# Antibody edits against a Bacillales glutaredoxin domain

A tryptophan on a helix, with a proline and a leucine nearby and charged side chains around them, marks this site on a glutaredoxin domain-containing protein from Bacillales. The binder is an antibody Fv. Nothing here is measured in a lab: every structure is predicted, and each effect is judged from the modelled interface.

Target sequence: MKLYTKTICPKCLWVKSELENAGLAADLVNIDHDEEAKQAIVNAGFLSVPVLEADGKMIGDVKEIVSHIELIAQ

Starting design: VH: EVQLVQSGAEVKKPGESLKISCKGSGYTFTEYFLGWVRQMPGKGLEWMGIILTEDSITRYSPSFQGQVTISADKSITTAYLQWSSLKASDTAMYYCARIRVRNFSFAVDLWGQGTLVTVSS VL: DIVMTQTPLSSPVTLGQPASISCRSSQSLLFSNGRNYLSWLQQRPGQPPRLLIYEASNRFSGVPDRFSGSGAGTDFTLKISRVEAEDVGVYYCMQLRGLRYTFGGGTKVEIK

The two are predicted to dock like this:
């Protein structure tokens, strides 16, 4: 899994903490330093971070991301 | 100036409700988490819970889940700690604390002055 | 939850002498980015806590350089190279991993 982030992003840290508490790993991609990654989420229709990429899908809303993490951690 | 200012000391009876506040000023409120810490008389520090201030999403310590409610009103940059029914064992000093977040580096870098809550019959 | 064990419980120290405080965690505090999510706090008598050290070894802004932190994984140390009268108080380690916070039991530093 990938988690698209920014330098100052409390929501991103919250999502990362949910992954850690669920025993799941994700590669962090800071879009402030990666123009290709930034363009990838823009092309997928996302205007902000966090964005979680899992199994070829992108999920953008914090509450939806947390719900997804809870589902796969069952 | 950057500060957390808590509401004043409280003297309450068992069974009463209480809501104490923590107002953040001098910084962008939604760029930080806020948390609450209990210190019982003569005891150490206990983490109660944390709030993501922008979305009002909370996480409680297991010892405090269901015992208190943490909330925030970002329009007035204020966090709250609330009891529906106080017990004598809730007598303690309560601190709010700010969690700085940057590049997944974080630190509890600012503390309120504390709110003393006394619950006695 | 991660259990934090501090030793000693009390550290009486002669003015100008060093002090050393140990903190052990029940699980590794090492994050995948190589950071250890451990902080050291100081609480002077009658005051709120204040941050001294974050991420095991980083001094917070305004903290004197006589305070230093070291360690990794499960074992961490706070050192005061020369104890001053203003250093009297209780010191806590605190783990921050997963935004699931726990504190050590505290170490009282006092002048003997």
């Amino acid at each position: 899994m990938k988690l698209y982030t920014k330098t100052i992003c409390p929501k991103c840290l919250w999502v990362k903490s949910e992954l850690e508490n669920a025993g799941l790993a994700a590669d962090l991609v800071n879009i402030d330093h990666d123009e290709e990654a930034k363009q990838a989420i823009v092309n997928a229709g996302f205007l902000s971070v966090p964005v979680l990429e899992a199994d070829g899908k992108m999920i953008g809303d914090v509450k939806e991301i947390v719900s997804h993490i809870e589902l796969i951690a069952q | 100036e950057v500060q957390l200012v808590q509401s004043g000391a409280e003297v309450k009876k068992p069974g009463e409700s209480l809501k104490i506040s923590c107002k953040g000023s001098g910084y962008t409120f939604t760029e930080y988490f806020l948390g609450w810490v209990r210190q019982m008389p003569g005891k150490g520090l206990e983490w109660m819970g944390i709030i993501l201030t922008e979305d009002s999403i909370t996480r409680y310590s297991p010892s405090f889940q269901g015992q208190v409610t943490i909330s925030a009103d970002k329009s007035i940059t204020t966090a709250y700690l609330q009891w529906s029914s106080l017990k004598a064992s809730d007598t303690a000093m309560y601190y709010c604390a700010r969690i700085r977040v940057r590049n997944f580096s974080f630190a509890v870098d600012l503390w309120g002055q504390g709110t003393l809550v006394t619950v006695s019959s | 939850d991660i259990v934090m064990t501090q030793t000693p419980l009390s550290s009486p120290v002669t003015l100008g002498q060093p002090a050393s405080i140990s903190c052990r965690s029940s699980q590794s505090l090492l994050f995948s980015n190589g950071r250890n999510y451990l902080s050291w706090l100081q609480q002077r008598p009658g005051q709120p806590p204040r941050l001294l050290i974050y991420e095991a070894s980083n001094r917070f802004s305004g903290v004197p350089d006589r305070f230093s932190g070291s360690g990794a994984g499960t074992d961490f140390t706070l050192k005061i190279s020369r104890v001053e009268a203003e250093d009297v108080g209780v010191y806590y380690c605190m783990q921050l991993r997963g935004l699931r916070y726990t504190f050590g039991g505290g170490t009282k530093v006092e002048i003997k």

Numbering runs sequentially along each chain rather than following an antibody scheme. Each mutant is built on, and compared with, the best design so far.

## Heavy-chain I51F

Heavy-chain I51F is predicted to be harmless. This CDR-H2 position only grazes target W14 with either side chain, so the ring seems to add little. The starting design stays in place.

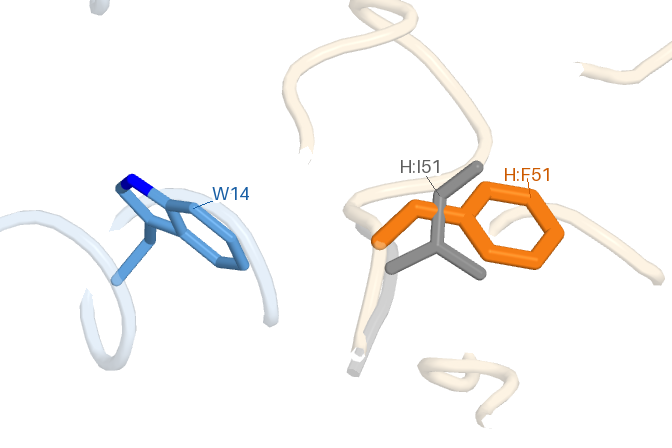
Heavy-chain I51F near target W14, with the old side chain gray, the new one orange and the target residue blue. In every panel, a dashed line is a polar contact in that particular model; the text follows the consensus of the predictions, so the two can differ.

## Light-chain F31D

Light-chain F31D brings a large predicted gain and is carried forward. The CDR-L1 phenylalanine rests against target K16 and E20, whereas aspartate forms a salt bridge with K16, despite lying near the like charge of E20. This charged patch probably suits a hydrophobic ring poorly, so removing the ring may matter as much as adding the bridge.

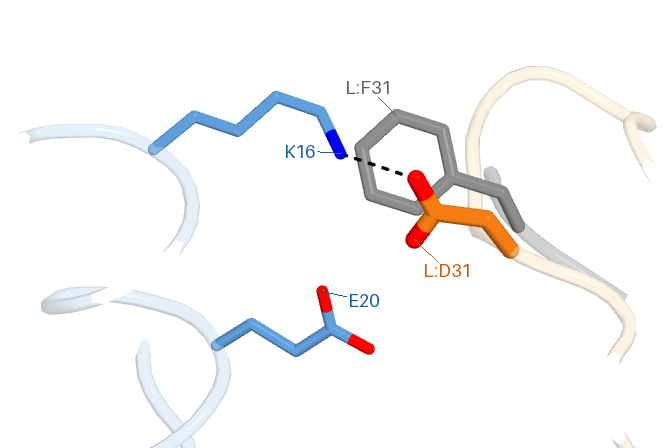
Light-chain F31D beside target K16 and E20.

## Heavy-chain R59Q

Heavy-chain R59Q is predicted to be harmful and is dropped. The CDR-H2 arginine lies against target W14, hydrogen-bonds to S17 and pairs with the charge of E18. Glutamine manages only a hydrogen bond to E18, suggesting that arginine's reach and positive charge both count.

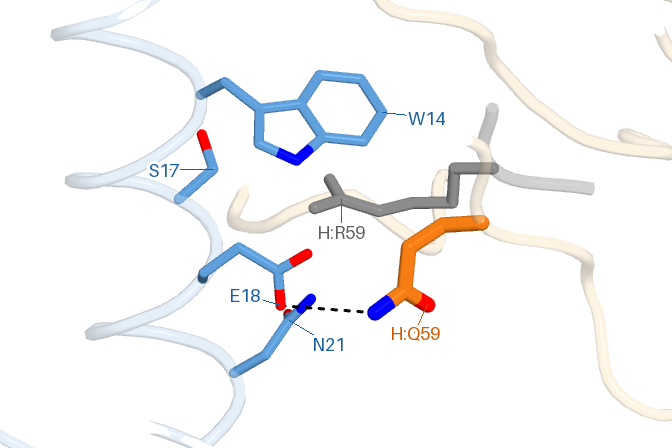
Heavy-chain R59Q with target W14, S17, E18 and N21.

## Heavy-chain V101Y, light-chain G98Y and R100T

Combining heavy-chain V101Y with light-chain G98Y and R100T gives a large predicted loss, and none is kept. In CDR-H3, tyrosine retains valine's contact with target L13 but trades P10 for I8 and C9. In CDR-L3, Y98 leans on target E20 in place of a backbone hydrogen bond to N21, and T100 lets go of target N21. The added bulk may shift the fit, though no single edit can be blamed.

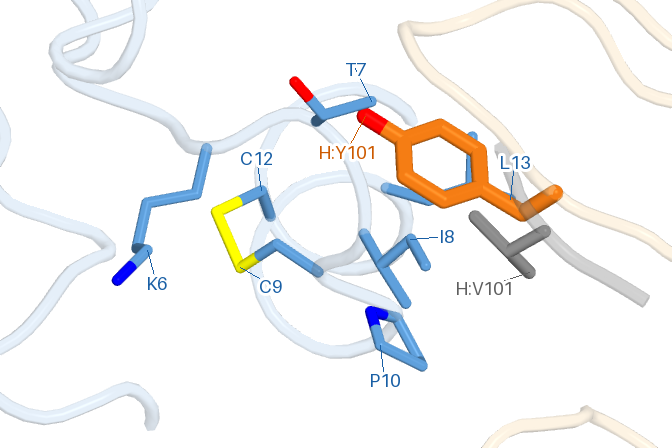
Heavy-chain V101Y among target residues including I8, C9, P10 and L13.

## Heavy-chain I57W

The prediction for heavy-chain I57W is neutral, so isoleucine stays. Both side chains reach from CDR-H2 to target W14 and V62, but tryptophan loses K63. There appears to be room for a larger group without any reward for it.

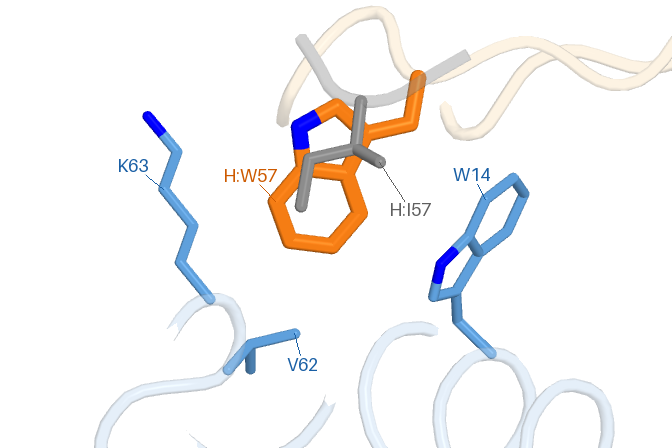
Heavy-chain I57W with target W14, V62 and K63.

## Heavy-chain E31D

Heavy-chain E31D makes no appreciable predicted difference and is not adopted. Either acid in this CDR-H1 position sits against target I8, a contact that seems indifferent to the shorter side chain.

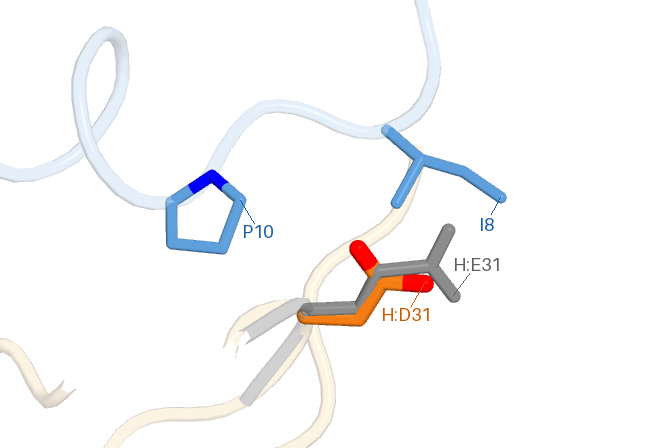
Heavy-chain E31D near target I8 and P10.

## Heavy-chain D55E and R59L, light-chain D31E

Heavy-chain D55E and R59L with light-chain D31E are predicted to be very harmful and are discarded. Heavy-chain E55 turns a glancing contact with target K11 into a salt bridge, and light-chain E31 keeps the bridge to target K16 while pressing against E20. Heavy-chain L59 still meets target W14 but cannot bond to S17 or E18. Losing the arginine is a plausible cause, given R59Q, but the other edits may contribute.

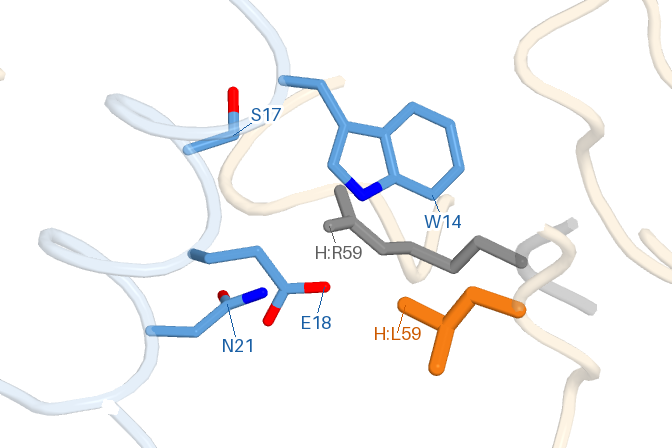
Heavy-chain R59L with target W14, S17, E18 and N21.

## Heavy-chain F106M

Heavy-chain F106M is predicted to be helpful and joins light-chain F31D in the best design so far. This CDR-H3 position contacts target L13 before and after, so the contacts alone do not explain the gain. Flexible methionine may settle against the leucine more easily than a rigid ring.

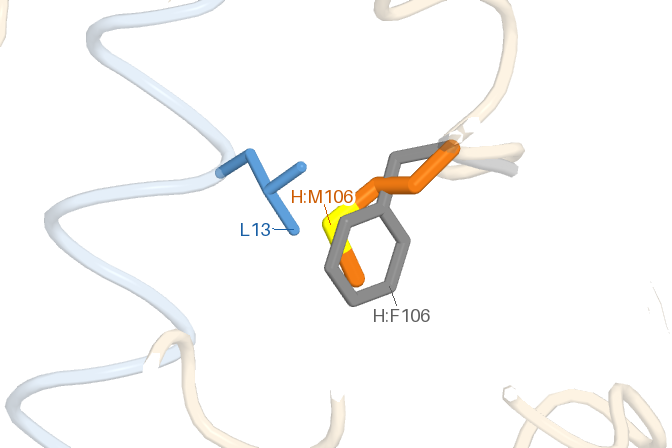
Heavy-chain F106M beside target L13.

## Heavy-chain F33G

A large predicted loss follows heavy-chain F33G, which is rejected. The CDR-H1 phenylalanine covers target P10, L13 and W14, while glycine makes no lasting contact. Heavy-chain I50 and L52 also come away from target W14. Removing the side chain entirely may loosen the backbone and the packing around it.

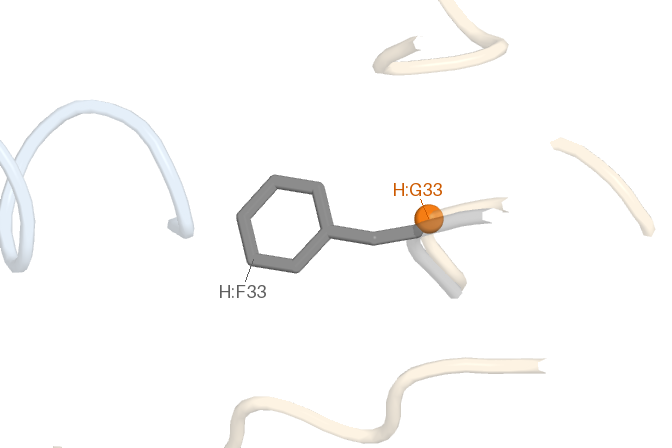
Heavy-chain F33G, with the old binder laid onto the new pose and no target residue close enough to draw.

## Heavy-chain L52I, E54D and I57L

Together, heavy-chain L52I, E54D and I57L are predicted to be harmless, and the best design so far is unchanged. Within CDR-H2, I52 keeps target K11 and W14 but loses P10, D54 preserves the salt bridge to target K11, and L57 retains isoleucine's partners. Similar chemistry seems to do much the same job here.

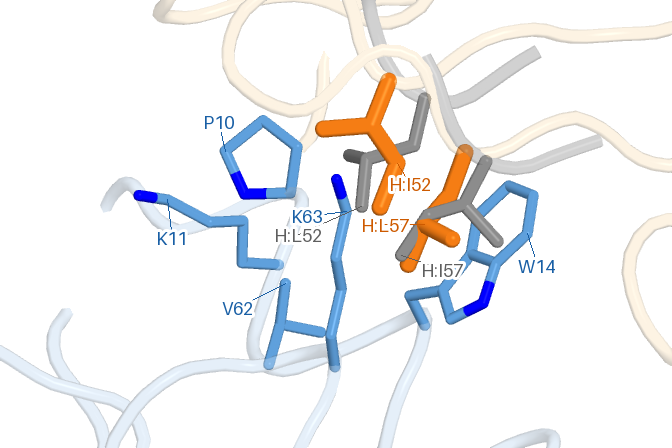
Heavy-chain I57L and L52I with target P10, K11, W14, V62 and K63.

## Heavy-chain F33L and R102Y, light-chain D31G

The mutant with heavy-chain F33L and R102Y and light-chain D31G comes out level in the prediction and is set aside. Heavy-chain L33 holds target P10 and W14 but not L13, and heavy-chain Y102 meets target T7 as arginine does. Light-chain G31 gives up both the bridge to target K16 and the like-charge approach to E20. That bridge may therefore be dispensable, unless the other edits compensate.

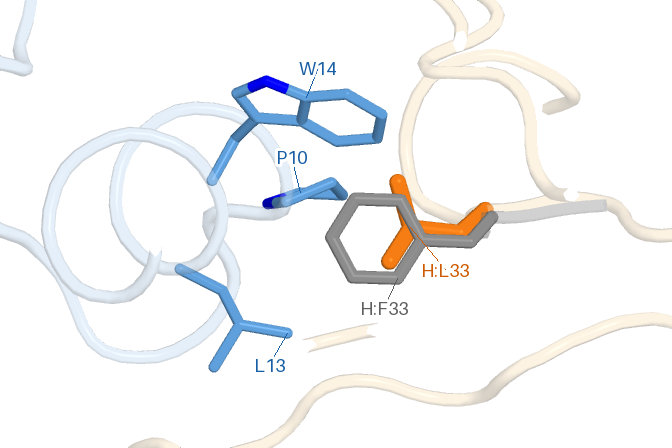
Heavy-chain F33L with target P10, L13 and W14.

## Heavy-chain F33S

Heavy-chain F33S is predicted to be harmless, though it is not kept. Serine merely brushes target P10, giving up the ring's packing against P10, L13 and W14. This suggests that glycine's penalty comes from something beyond those lost contacts, perhaps backbone flexibility.

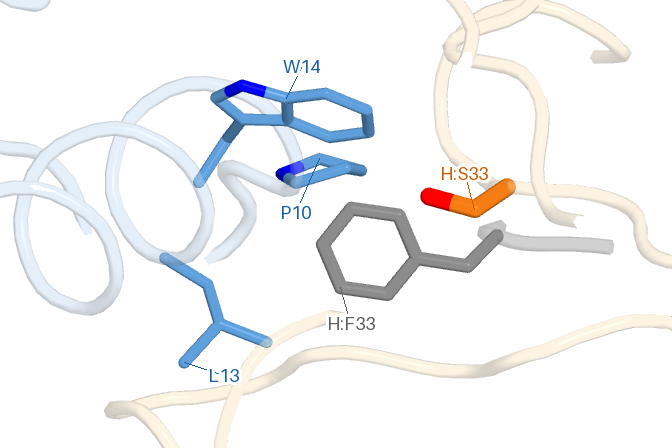
Heavy-chain F33S with target P10, L13 and W14.

## Heavy-chain L52F

With heavy-chain L52F the result is a predicted loss, so leucine stays. Phenylalanine keeps target P10 and K11 but no longer lies against W14. The ring probably fits this space less well than a branched aliphatic side chain, since leucine and isoleucine both reach the tryptophan.

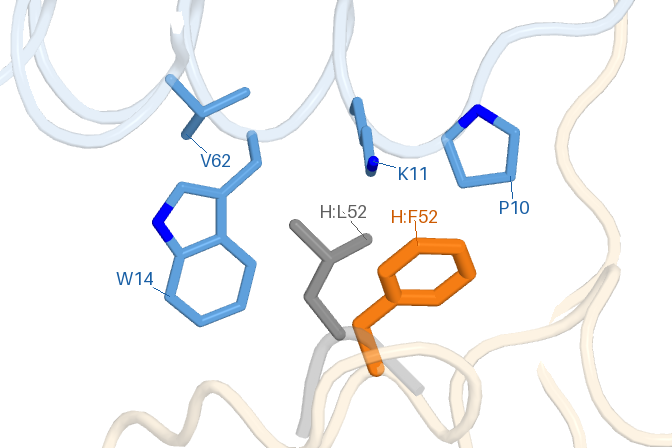
Heavy-chain L52F with target P10, K11, W14 and V62.

## Heavy-chain F33V and N103H, light-chain R97Y

Heavy-chain F33V and N103H plus light-chain R97Y are predicted to be harmful and go no further. Valine only skims target P10 and W14, while histidine preserves the backbone hydrogen bond between CDR-H3 and target T7. In CDR-L3, tyrosine forfeits arginine's salt bridge to target E20. Since serine is tolerated at heavy-chain 33, the lost bridge is a reasonable suspect, but it is not tested alone.

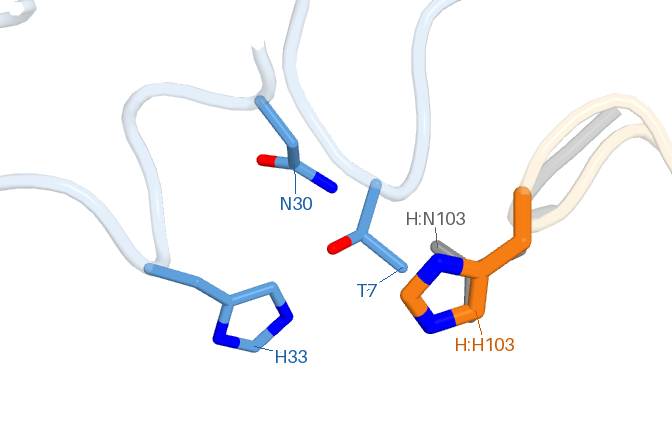
Heavy-chain N103H with target T7, N30 and H33.

## Heavy-chain F33L, light-chain G98F and R100S

Heavy-chain F33L with light-chain G98F and R100S yields a predicted gain, and all are carried forward. The leucine keeps target P10 and W14 while losing L13. Light-chain F98 lies across target E20 and N21, which glycine hardly reaches, and light-chain S100 gives up arginine's contact with target N21. The new ring may supply useful packing along the helix, but the credit belongs to the combination.

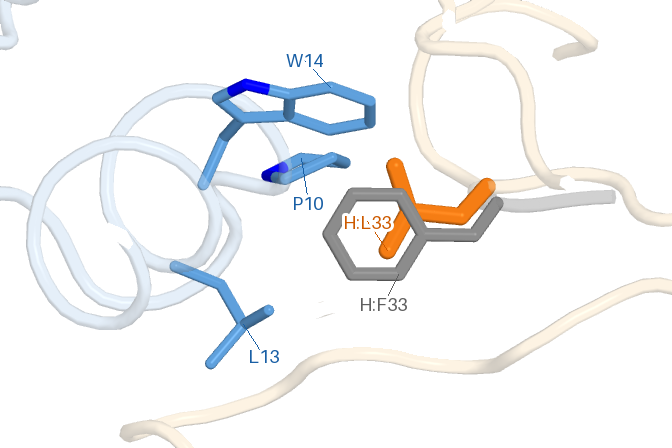
Heavy-chain F33L beside target P10, L13 and W14.

## Heavy-chain L33M

Heavy-chain L33M is neutral in the prediction, and leucine remains. Methionine holds target W14 but loses P10, consistent with a position that accepts quite different side chains.

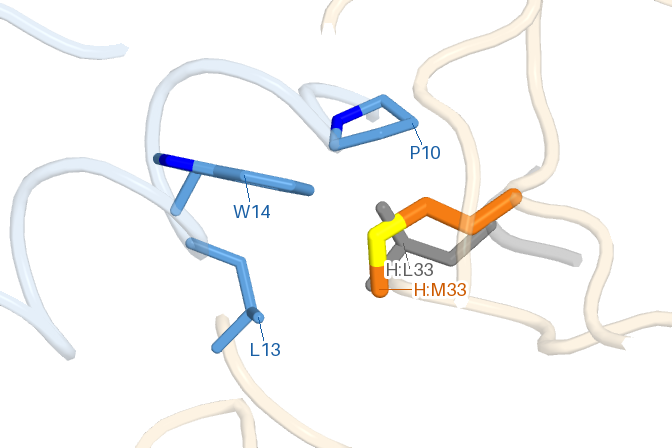
Heavy-chain L33M with target P10, L13 and W14.

## Heavy-chain M106Y

Heavy-chain M106Y is predicted to be very harmful and is dropped. Tyrosine still contacts target L13, but the light chain loses packing against target E18 and E20 and a hydrogen bond to K16. A rigid ring with an added hydroxyl may disturb how the chains sit on the helix, which fits methionine's advantage over phenylalanine.

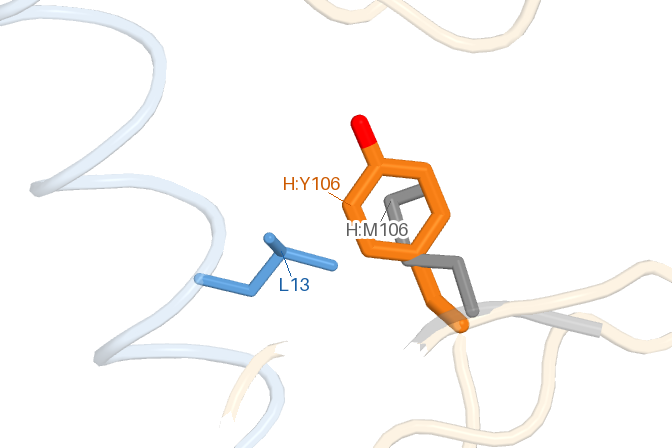
Heavy-chain M106Y beside target L13.

## Heavy-chain Y32N

Heavy-chain Y32N is predicted to be harmless and is not adopted. Both side chains make only marginal contact with target P10, so this CDR-H1 position probably contributes little directly.

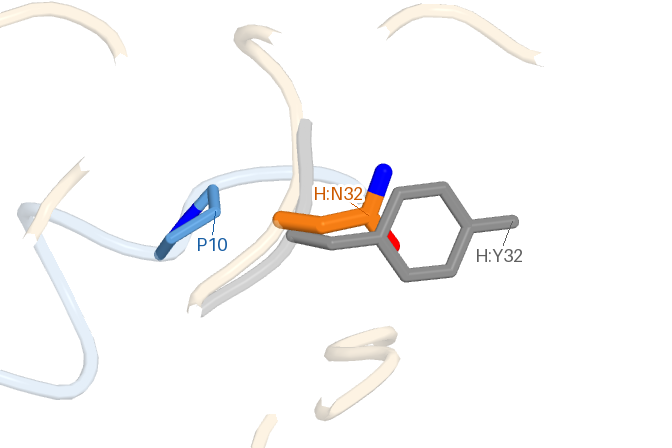
Heavy-chain Y32N near target P10.

## The best design overall

The best design carries heavy-chain F33L and F106M with light-chain F31D, G98F and R100S. It shows a large predicted gain over the start, and its interface is modelled with confidence.

Final design: VH: EVQLVQSGAEVKKPGESLKISCKGSGYTFTEYLLGWVRQMPGKGLEWMGIILTEDSITRYSPSFQGQVTISADKSITTAYLQWSSLKASDTAMYYCARIRVRNFSMAVDLWGQGTLVTVSS VL: DIVMTQTPLSSPVTLGQPASISCRSSQSLLDSNGRNYLSWLQQRPGQPPRLLIYEASNRFSGVPDRFSGSGAGTDFTLKISRVEAEDVGVYYCMQLRFLSYTFGGGTKVEIK

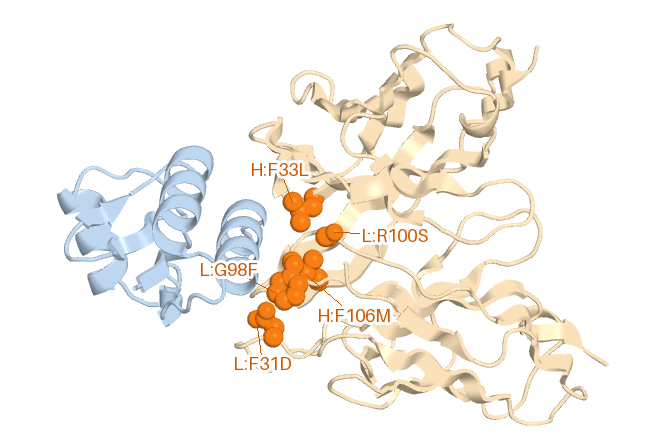
The final complex, with the target pale blue, the binder pale orange and side chains that differ from the start as orange spheres.

## What this target wants from a binder

The predictions favor mostly aliphatic packing around target W14, supplied by heavy-chain L33, I50, L52 and I57 and light-chain L99. They also favor arginine at heavy-chain 59, which both flanks the tryptophan and pairs with target E18. Beside target L13, methionine is preferred at heavy-chain 106. Heavy-chain V101 and F104 pack there too, although neither is tested alone.

At the charged rim, the favored design places an acid at heavy-chain 54 for target K11, aspartate at light-chain 31 for target K16, and arginine at light-chain 97 for target E20. Light-chain F98 covers target E20 and N21. Of these choices, only the aspartate is supported by a single edit, and only relative to phenylalanine.

The predictions argue against aromatic rings at heavy-chain 52 and 106 and light-chain 31, glycine at heavy-chain 33, and replacing heavy-chain R59 with an uncharged residue.